# Designing a minibinder for a bacterial DNA alkylation repair protein

The target is a bacterial DNA alkylation repair protein: MNNIFEFIDNKVEFLNENNPIGAHIKTGDIRKLSGKVFRMLPDQKIEHIIPLCERLLEERRWEKGVIAFDWANRVHKQYTKNTYSVFYLWLKKYVRGWGDCDDFCTHAFGNLLLQYKELFTNVLEWTEDEDFWVRRASAVILIPSIMRNDFKRLKPFYIADRLMNDKHELVLKGYGWMLKSFSQVNKEEVIDYLINNHKNMPRVSFRYAIEKMDKESRSFLMSL

The starting minibinder is: MKPSREEMADLLQEAYDNVVMEDDPRELRRLWREYAGGSIDAARALYKEYLGHNADVLMKYLR

This is the structural model for those sequences.
Amino acid sequence: MNNIFEFIDNKVEFLNENNPIGAHIKTGDIRKLSGKVFRMLPDQKIEHIIPLCERLLEERRWEKGVIAFDWANRVHKQYTKNTYSVFYLWLKKYVRGWGDCDDFCTHAFGNLLLQYKELFTNVLEWTEDEDFWVRRASAVILIPSIMRNDFKRLKPFYIADRLMNDKHELVLKGYGWMLKSFSQVNKEEVIDYLINNHKNMPRVSFRYAIEKMDKESRSFLMSL
Amino acid sequence: MKPSREEMADLLQEAYDNVVMEDDPRELRRLWREYAGGSIDAARALYKEYLGHNADVLMKYLR
Repeated sequence: MNNIFEFIDNKVEFLNENNPIGAHIKTGDIRKLSGKVFRMLPDQKIEHIIPLCERLLEERRWEKGVIAFDWANRVHKQYTKNTYSVFYLWLKKYVRGWGDCDDFCTHAFGNLLLQYKELFTNVLEWTEDEDFWVRRASAVILIPSIMRNDFKRLKPFYIADRLMNDKHELVLKGYGWMLKSFSQVNKEEVIDYLINNHKNMPRVSFRYAIEKMDKESRSFLMSL
Repeated sequence: MKPSREEMADLLQEAYDNVVMEDDPRELRRLWREYAGGSIDAARALYKEYLGHNADVLMKYLR
């Protein structure tokens, strides 16, 4: 218990000291450390892992959040619907930046939604939350299901509709990114959606959505 | 040294995350060349073994 957290502290400090001048630790380096430490844990049951994750999250450090969200993701085969209340609390309490939001939503929380599609009803309510991180999360959490082409009961366009003219730029970029991901598996439907909504959709969201499309599609859509 | 099965899973998950989160296929392509010999069919098999359905959307980055 105590030695594992000291081990993590020492390794994170090592990574910080060995970064190039002015560079931040890359999420991938932290996640590599996270995987090594997780494999050393003697007990990987979710009821043991969740308290360890919460202890890491209480430190309010970005690097510890990456580890906590990674460990939570590694136990995804042990999720139940009741895992939602734990992850929703983490979203509300611990997510403080775009890195935290995206990391959590595209891994652990997104995998929970992938396994329990009925939770989409709860995700819809996030679009009305006063916290813009929660509103951004309502779009970004769909990305794992989209990229797996396993989103039949989810309604990505309904989320985009509800967020379309959000006041916060990071929410606009969030659903733009979700639509970008959606275009990679469902291109023609996204093109149709953009054609139908281009007059009302903020241009930042629109530009995000088309970013990975072919040159001809991008040229056409930008002309609108 | 060849990665263990668990280490390969971590490498491939990180390569996938770099594409999805950072729009950066460099690690994906490195693993393609190093462990799939630059073969598109071998890469598809490798990615599918470790990433499941996530592998399908990555194939467009192999050129």

All structures and outcomes described here are computed predictions, and none has been measured in an experiment.

## Helix 1 and the surface around target Trp177

The first variant changes the binder's valine 20 to leucine and tryptophan 32 to tyrosine, and it far outperforms the starting design in silico. The start has no reliable placement on the target, whereas Leu20, on helix 1, now rests against target Ile143, Met147 and Trp177. Leucine plausibly suits this hydrophobic patch. Tyr32, on helix 2, makes no lasting target contact, though an indirect contribution remains possible. Both replacements carry forward as the running best.

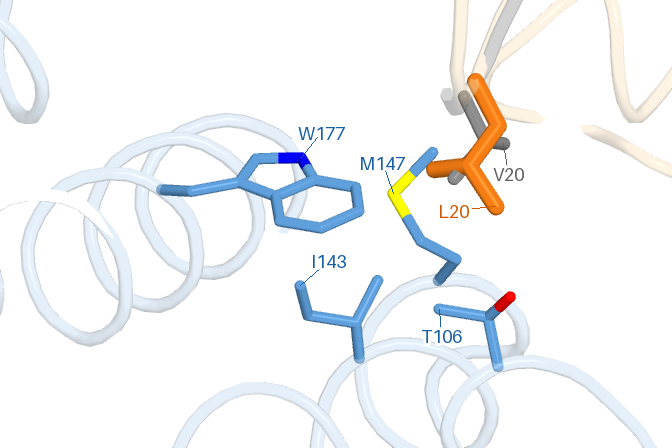
Valine 20 to leucine, with the old side chain in gray, the new one in orange, and target Thr106, Ile143, Met147 and Trp177 in blue. The close-ups each come from a single predicted structure, whose polar contacts are dashed; the description keeps to bonds found in a majority of the models.

## Helix 4 and the flanks of the interface

Changing glutamate 7 to glutamine and lysine 60 to isoleucine gives a variant that greatly underperforms the running best. Binder Glu7 only grazes target Arg39, while Lys60, on helix 4, hydrogen-bonds to target Gln184. Isoleucine's side chain cannot make that bond, which may be one reason the variant has no convincing docked position.

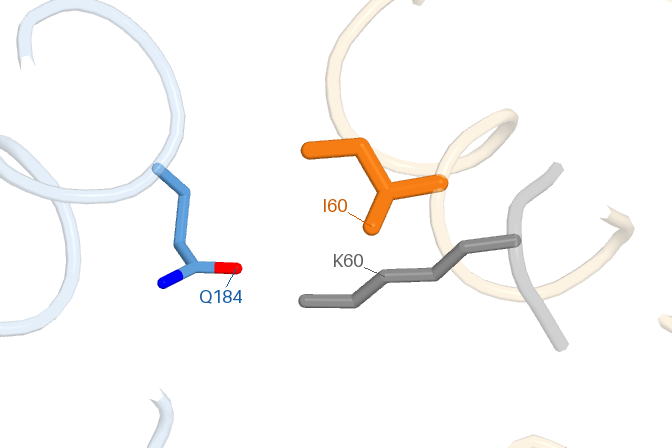
Lysine 60 to isoleucine, beside target Gln184.

With glutamate 6 to tryptophan and valine 57 to tyrosine, the design underperforms by a wide margin in silico. In the running best, Glu6 lies against target Arg39, and Val57 against target Met147 and Gln184. Large aromatic rings may fit poorly at either site, but the variant's placement is too uncertain to tell.

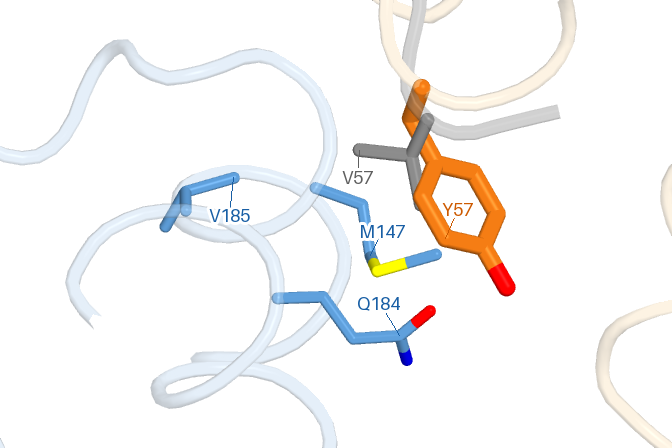
Valine 57 to tyrosine, overlaid on the earlier design's pose, with target Met147, Gln184 and Val185.

Next come glutamine 13 to asparagine and aspartate 23 to glutamate, which together underperform heavily. Binder Gln13 brushes target His107, and the loop residue Asp23 forms a salt bridge with target Lys212. Each replacement preserves the chemistry and alters the length by one carbon, yet no dependable complex emerges, so reach may matter.

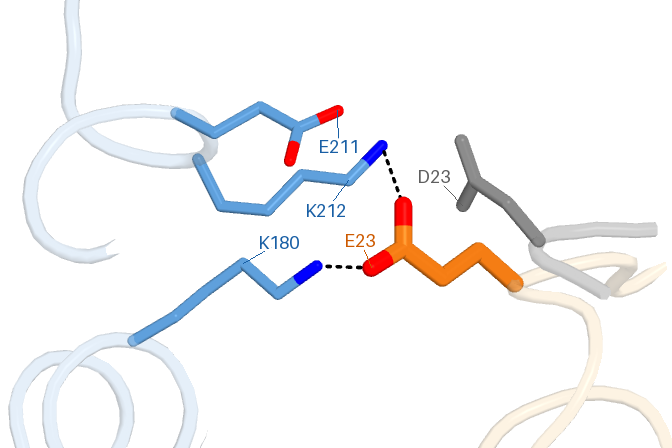
Aspartate 23 to glutamate, near target Lys180, Glu211 and Lys212.

A variant carrying glutamate 14 to aspartate and tyrosine 61 to glutamate outperforms the running best in silico. Position 14 merely trades a faint contact with target Lys32 for one with Gly28. At position 61, a hydrogen bond to target Lys212 becomes a salt bridge. That charge pairing is the likelier explanation, although it is not tested alone. Both replacements are kept.

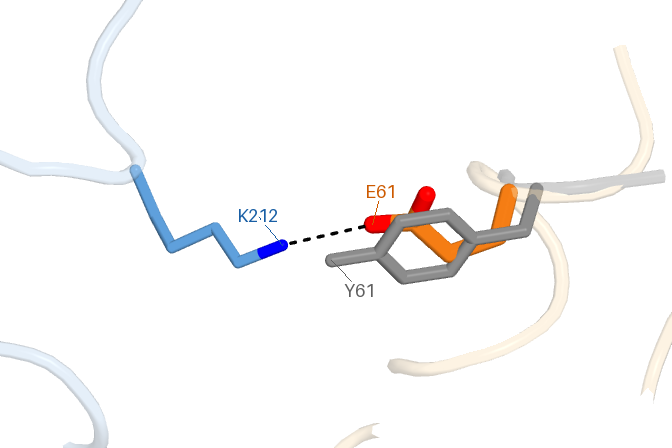
Tyrosine 61 to glutamate, beside target Lys212.

## Polar contacts and the positions around them

Replacing two small residues, alanine 9 to glutamate and glycine 38 to serine, makes the design underperform. Neither position touches the target consistently, before or after, so the contacts do not explain the result.

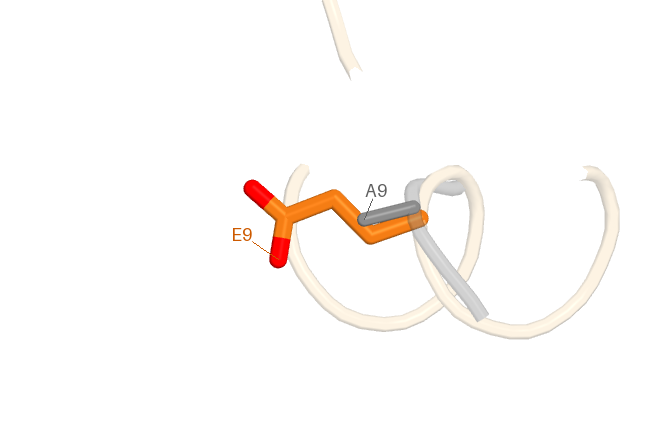
Alanine 9 to glutamate, with no target residue near enough to draw.

The pairing of glutamate 6 to glutamine with aspartate 17 to glycine underperforms sharply in silico. Binder Asp17 forms a salt bridge with target Arg31 and both hydrogen-bonds to and leans on target His107. Glycine offers none of this and can loosen a helix, while Gln6 removes a negative charge beside target Arg39. Either could explain why the variant finds no clear placement.

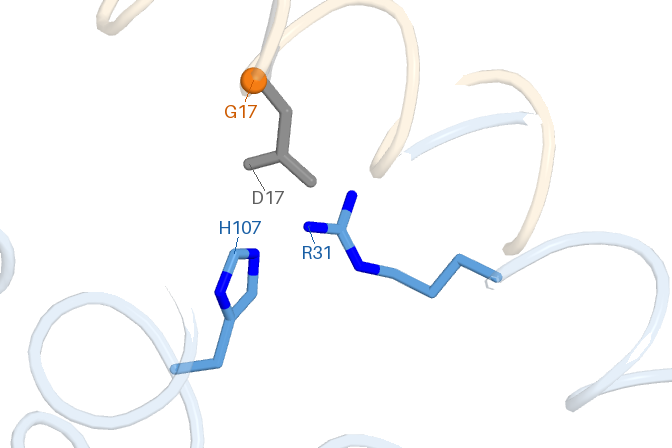
Aspartate 17 to glycine, overlaid on the earlier design's pose, with target Arg31 and His107.

Switching tyrosine 16 to glutamine and glutamate 61 to glutamine leaves the design far underperforming the running best. Neutral Gln61 gives up the salt bridge and only skims target Gln184 and Lys212, while position 16 shifts its light touch from target Met147 to Arg148. Elsewhere, binder Gln13 settles against target His107, and binder Leu20 gains a backbone hydrogen bond to target Trp177 but loses its packing against that residue and Ile143. The gains apparently fail to offset the losses.

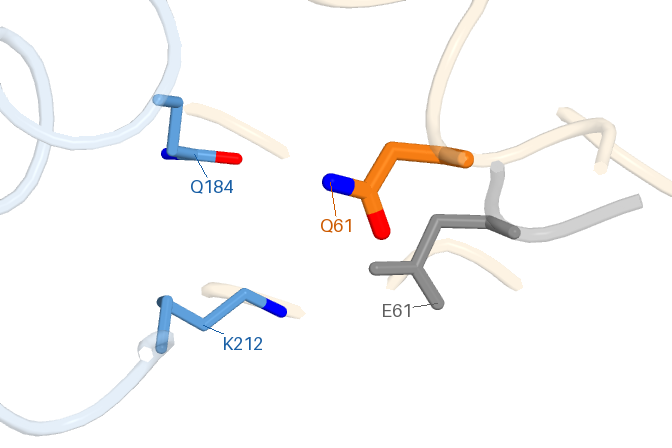
Glutamate 61 to glutamine, with target Gln184 and Lys212.

Aspartate 17 to phenylalanine, combined with lysine 60 to glutamate, also underperforms by a large margin. Phenylalanine cannot reproduce the polar bonds to target Arg31 and His107, and glutamate lacks the hydrogen-bond donor that lysine offers target Gln184. Both are plausible reasons why the modelled complex becomes unreliable.

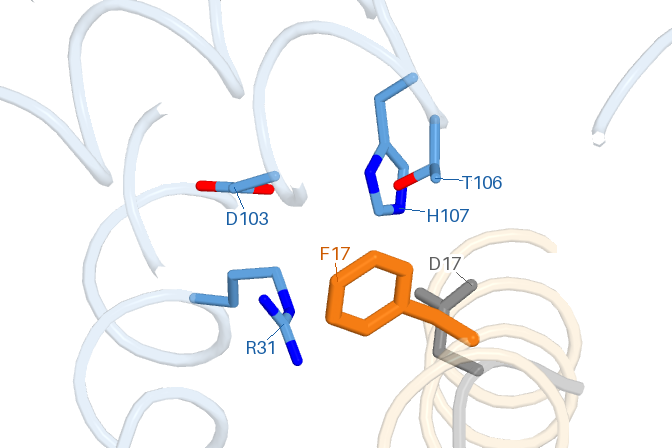
Aspartate 17 to phenylalanine, among target Arg31, Asp103, Thr106 and His107.

## The hydrophobic centre

The variant with leucine 20 to glutamine and leucine 58 to lysine strongly underperforms in silico. In the running best, Leu20 nestles among target Thr106, Ile143, Met147 and Trp177, and Leu58 just reaches Met147. The variant has no well-defined position, perhaps because polar groups are costly to bury against this largely greasy surface.

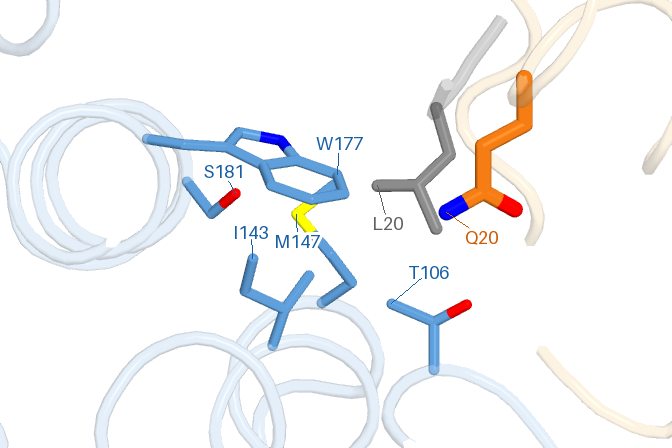
Leucine 20 to glutamine, with target Thr106, Ile143, Met147, Trp177 and Ser181.

Changing glutamate 6 to tyrosine and methionine 21 to glutamine likewise yields a design that greatly underperforms. Binder Met21 sits against target Asp102 and Trp177, and glutamine, though similar in size, is probably a poorer partner for the tryptophan ring. The acid beside target Arg39 disappears too, so the loss of a credible pose cannot be assigned to one replacement.

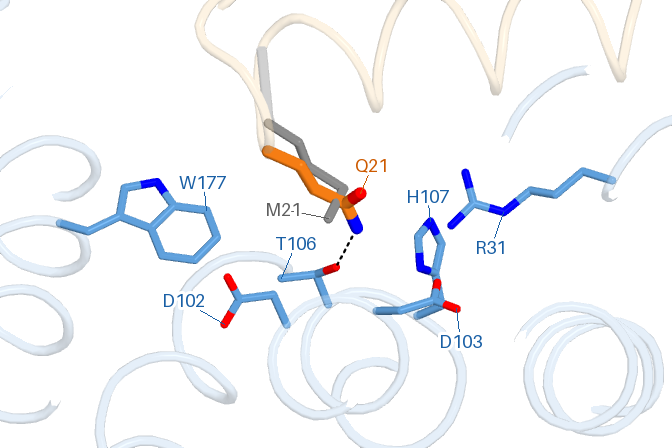
Methionine 21 to glutamine, with nearby target residues including Asp102, His107 and Trp177.

## The loop facing target Arg148

Together, leucine 20 to valine and histidine 53 to glutamate far underperform the running best in silico. The shorter Val20 makes only glancing contact with target Ile143 and Trp177. Binder His53 rests on target Arg148, but Glu53 holds no stable contact, even though its charge complements arginine. Binder Val57 also loses its packing against target Gln184.

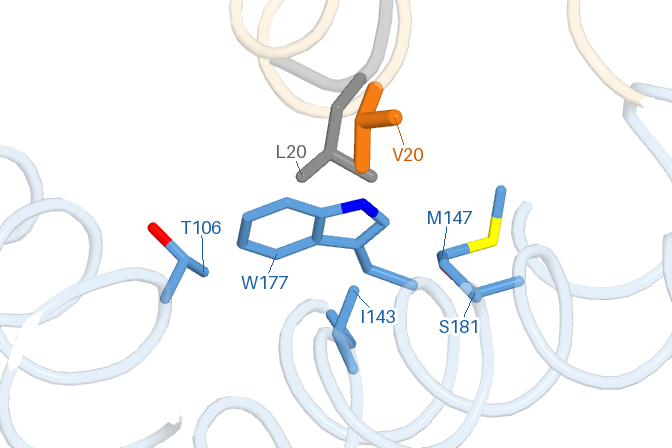
Leucine 20 to valine, with target Thr106, Ile143, Met147, Trp177 and Ser181.

With aspartate 14 to threonine and histidine 53 to aspartate, the design again underperforms heavily. Binder Asp14 has only a marginal contact with target Gly28, so suspicion falls on the loss of the ring beside target Arg148. The variant cannot be placed with confidence, which leaves this an inference.

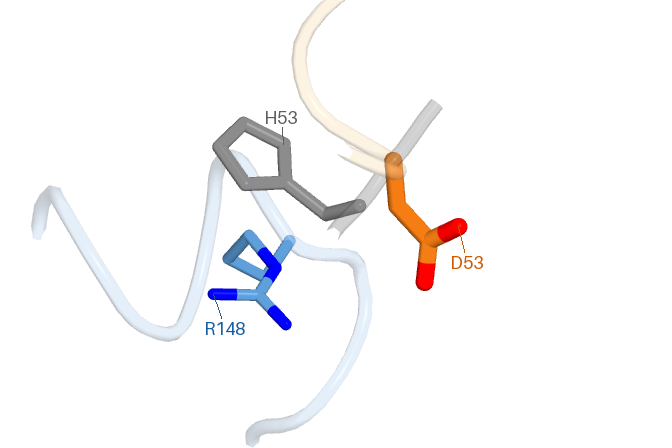
Histidine 53 to aspartate, beside target Arg148.

Combining leucine 20 to valine with histidine 53 to tyrosine produces a variant that outperforms the running best in silico. Tyr53 keeps the packing against target Arg148 and adds a hydrogen bond to it. Val20 lies against target Met147 and makes a backbone hydrogen bond to Trp177, while binder Asp23 loses its salt bridge to target Lys212. Both replacements carry forward.

This variant differs from the one with Val20 and Glu53 only at position 53, so tyrosine is clearly favored over glutamate there, perhaps because its ring gives arginine a broad surface to rest on. Whether the return to valine helps or is simply tolerated remains open.

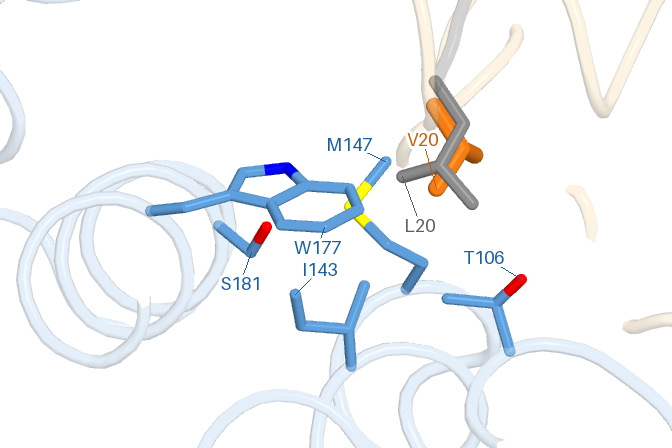
Leucine 20 to valine, shown among target Thr106, Ile143, Met147, Trp177 and Ser181.

Tyrosine 53 to isoleucine, paired with valine 57 to alanine, underperforms the new running best. Ile53 still contacts target Arg148 but lacks the hydrogen bond. Where Val57 fits against target Met147 and Gln184, the smaller Ala57 only grazes them and Val185. Binder Asp23 regains its salt bridge with target Lys212, apparently without making up the difference.

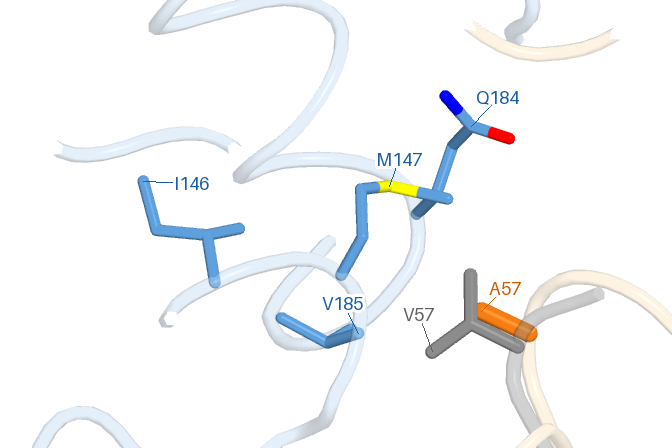
Valine 57 to alanine, with target Ile146, Met147, Gln184 and Val185.

A variant with glutamate 6 to glycine and tyrosine 53 to alanine underperforms by a wide margin in silico. The replacements strip away the side chains that meet target Arg39 and Arg148, a likely reason that no trustworthy pose remains.

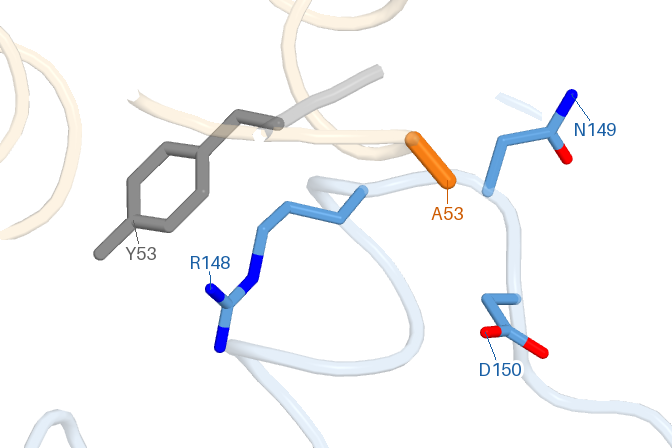
Tyrosine 53 to alanine, overlaid on the earlier design's pose, with target Arg148, Asn149 and Asp150.

## The interface as a whole

The best design overall, which far outperforms the start in silico, is: MKPSREEMADLLQDAYDNVVMEDDPRELRRLYREYAGGSIDAARALYKEYLGYNADVLMKELR

It carries Asp14, Tyr32, Tyr53 and Glu61, with position 20 back at its original valine, and its interface is predicted with confidence.

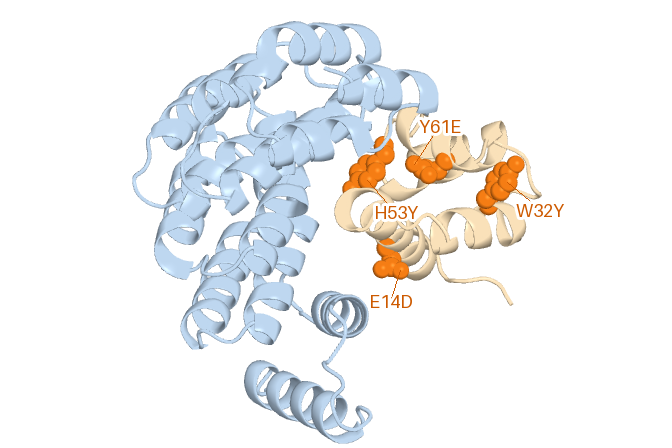
The whole final complex, with the target in pale blue, the binder in pale orange and the side chains that differ from the start as orange spheres.

The predictions favor a hydrophobic centre on the binder: valine or leucine at position 20 against target Met147, Met21 against target Trp177, and a compact Val57 against target Met147 and Gln184. At position 53 they favor tyrosine, which both packs against and hydrogen-bonds to target Arg148, with binder Tyr16 and Asn54 contacting the same arginine.

Around that centre, they favor acidic side chains facing the target's basic ones. Binder Glu6 lies against target Arg39, and salt bridges join binder Asp10 to target Arg39 and Arg74, Asp17 to target Arg31, and Glu61 to target Lys212. Binder Asp23 pairs with target Lys180, although it also sits near the like charge of target Glu211. Binder Lys60 donates a hydrogen bond to the backbone of target Gln184.

Because every variant changes two residues, the warnings are less certain for any single position. The predictions argue against removing the acids at binder positions 6, 17 and 61, losing the donor at 60, making 20 or 21 polar, and enlarging or shrinking 57. They also disfavor an acid at 53, where target Arg148 appears to prefer a ring to an opposite charge.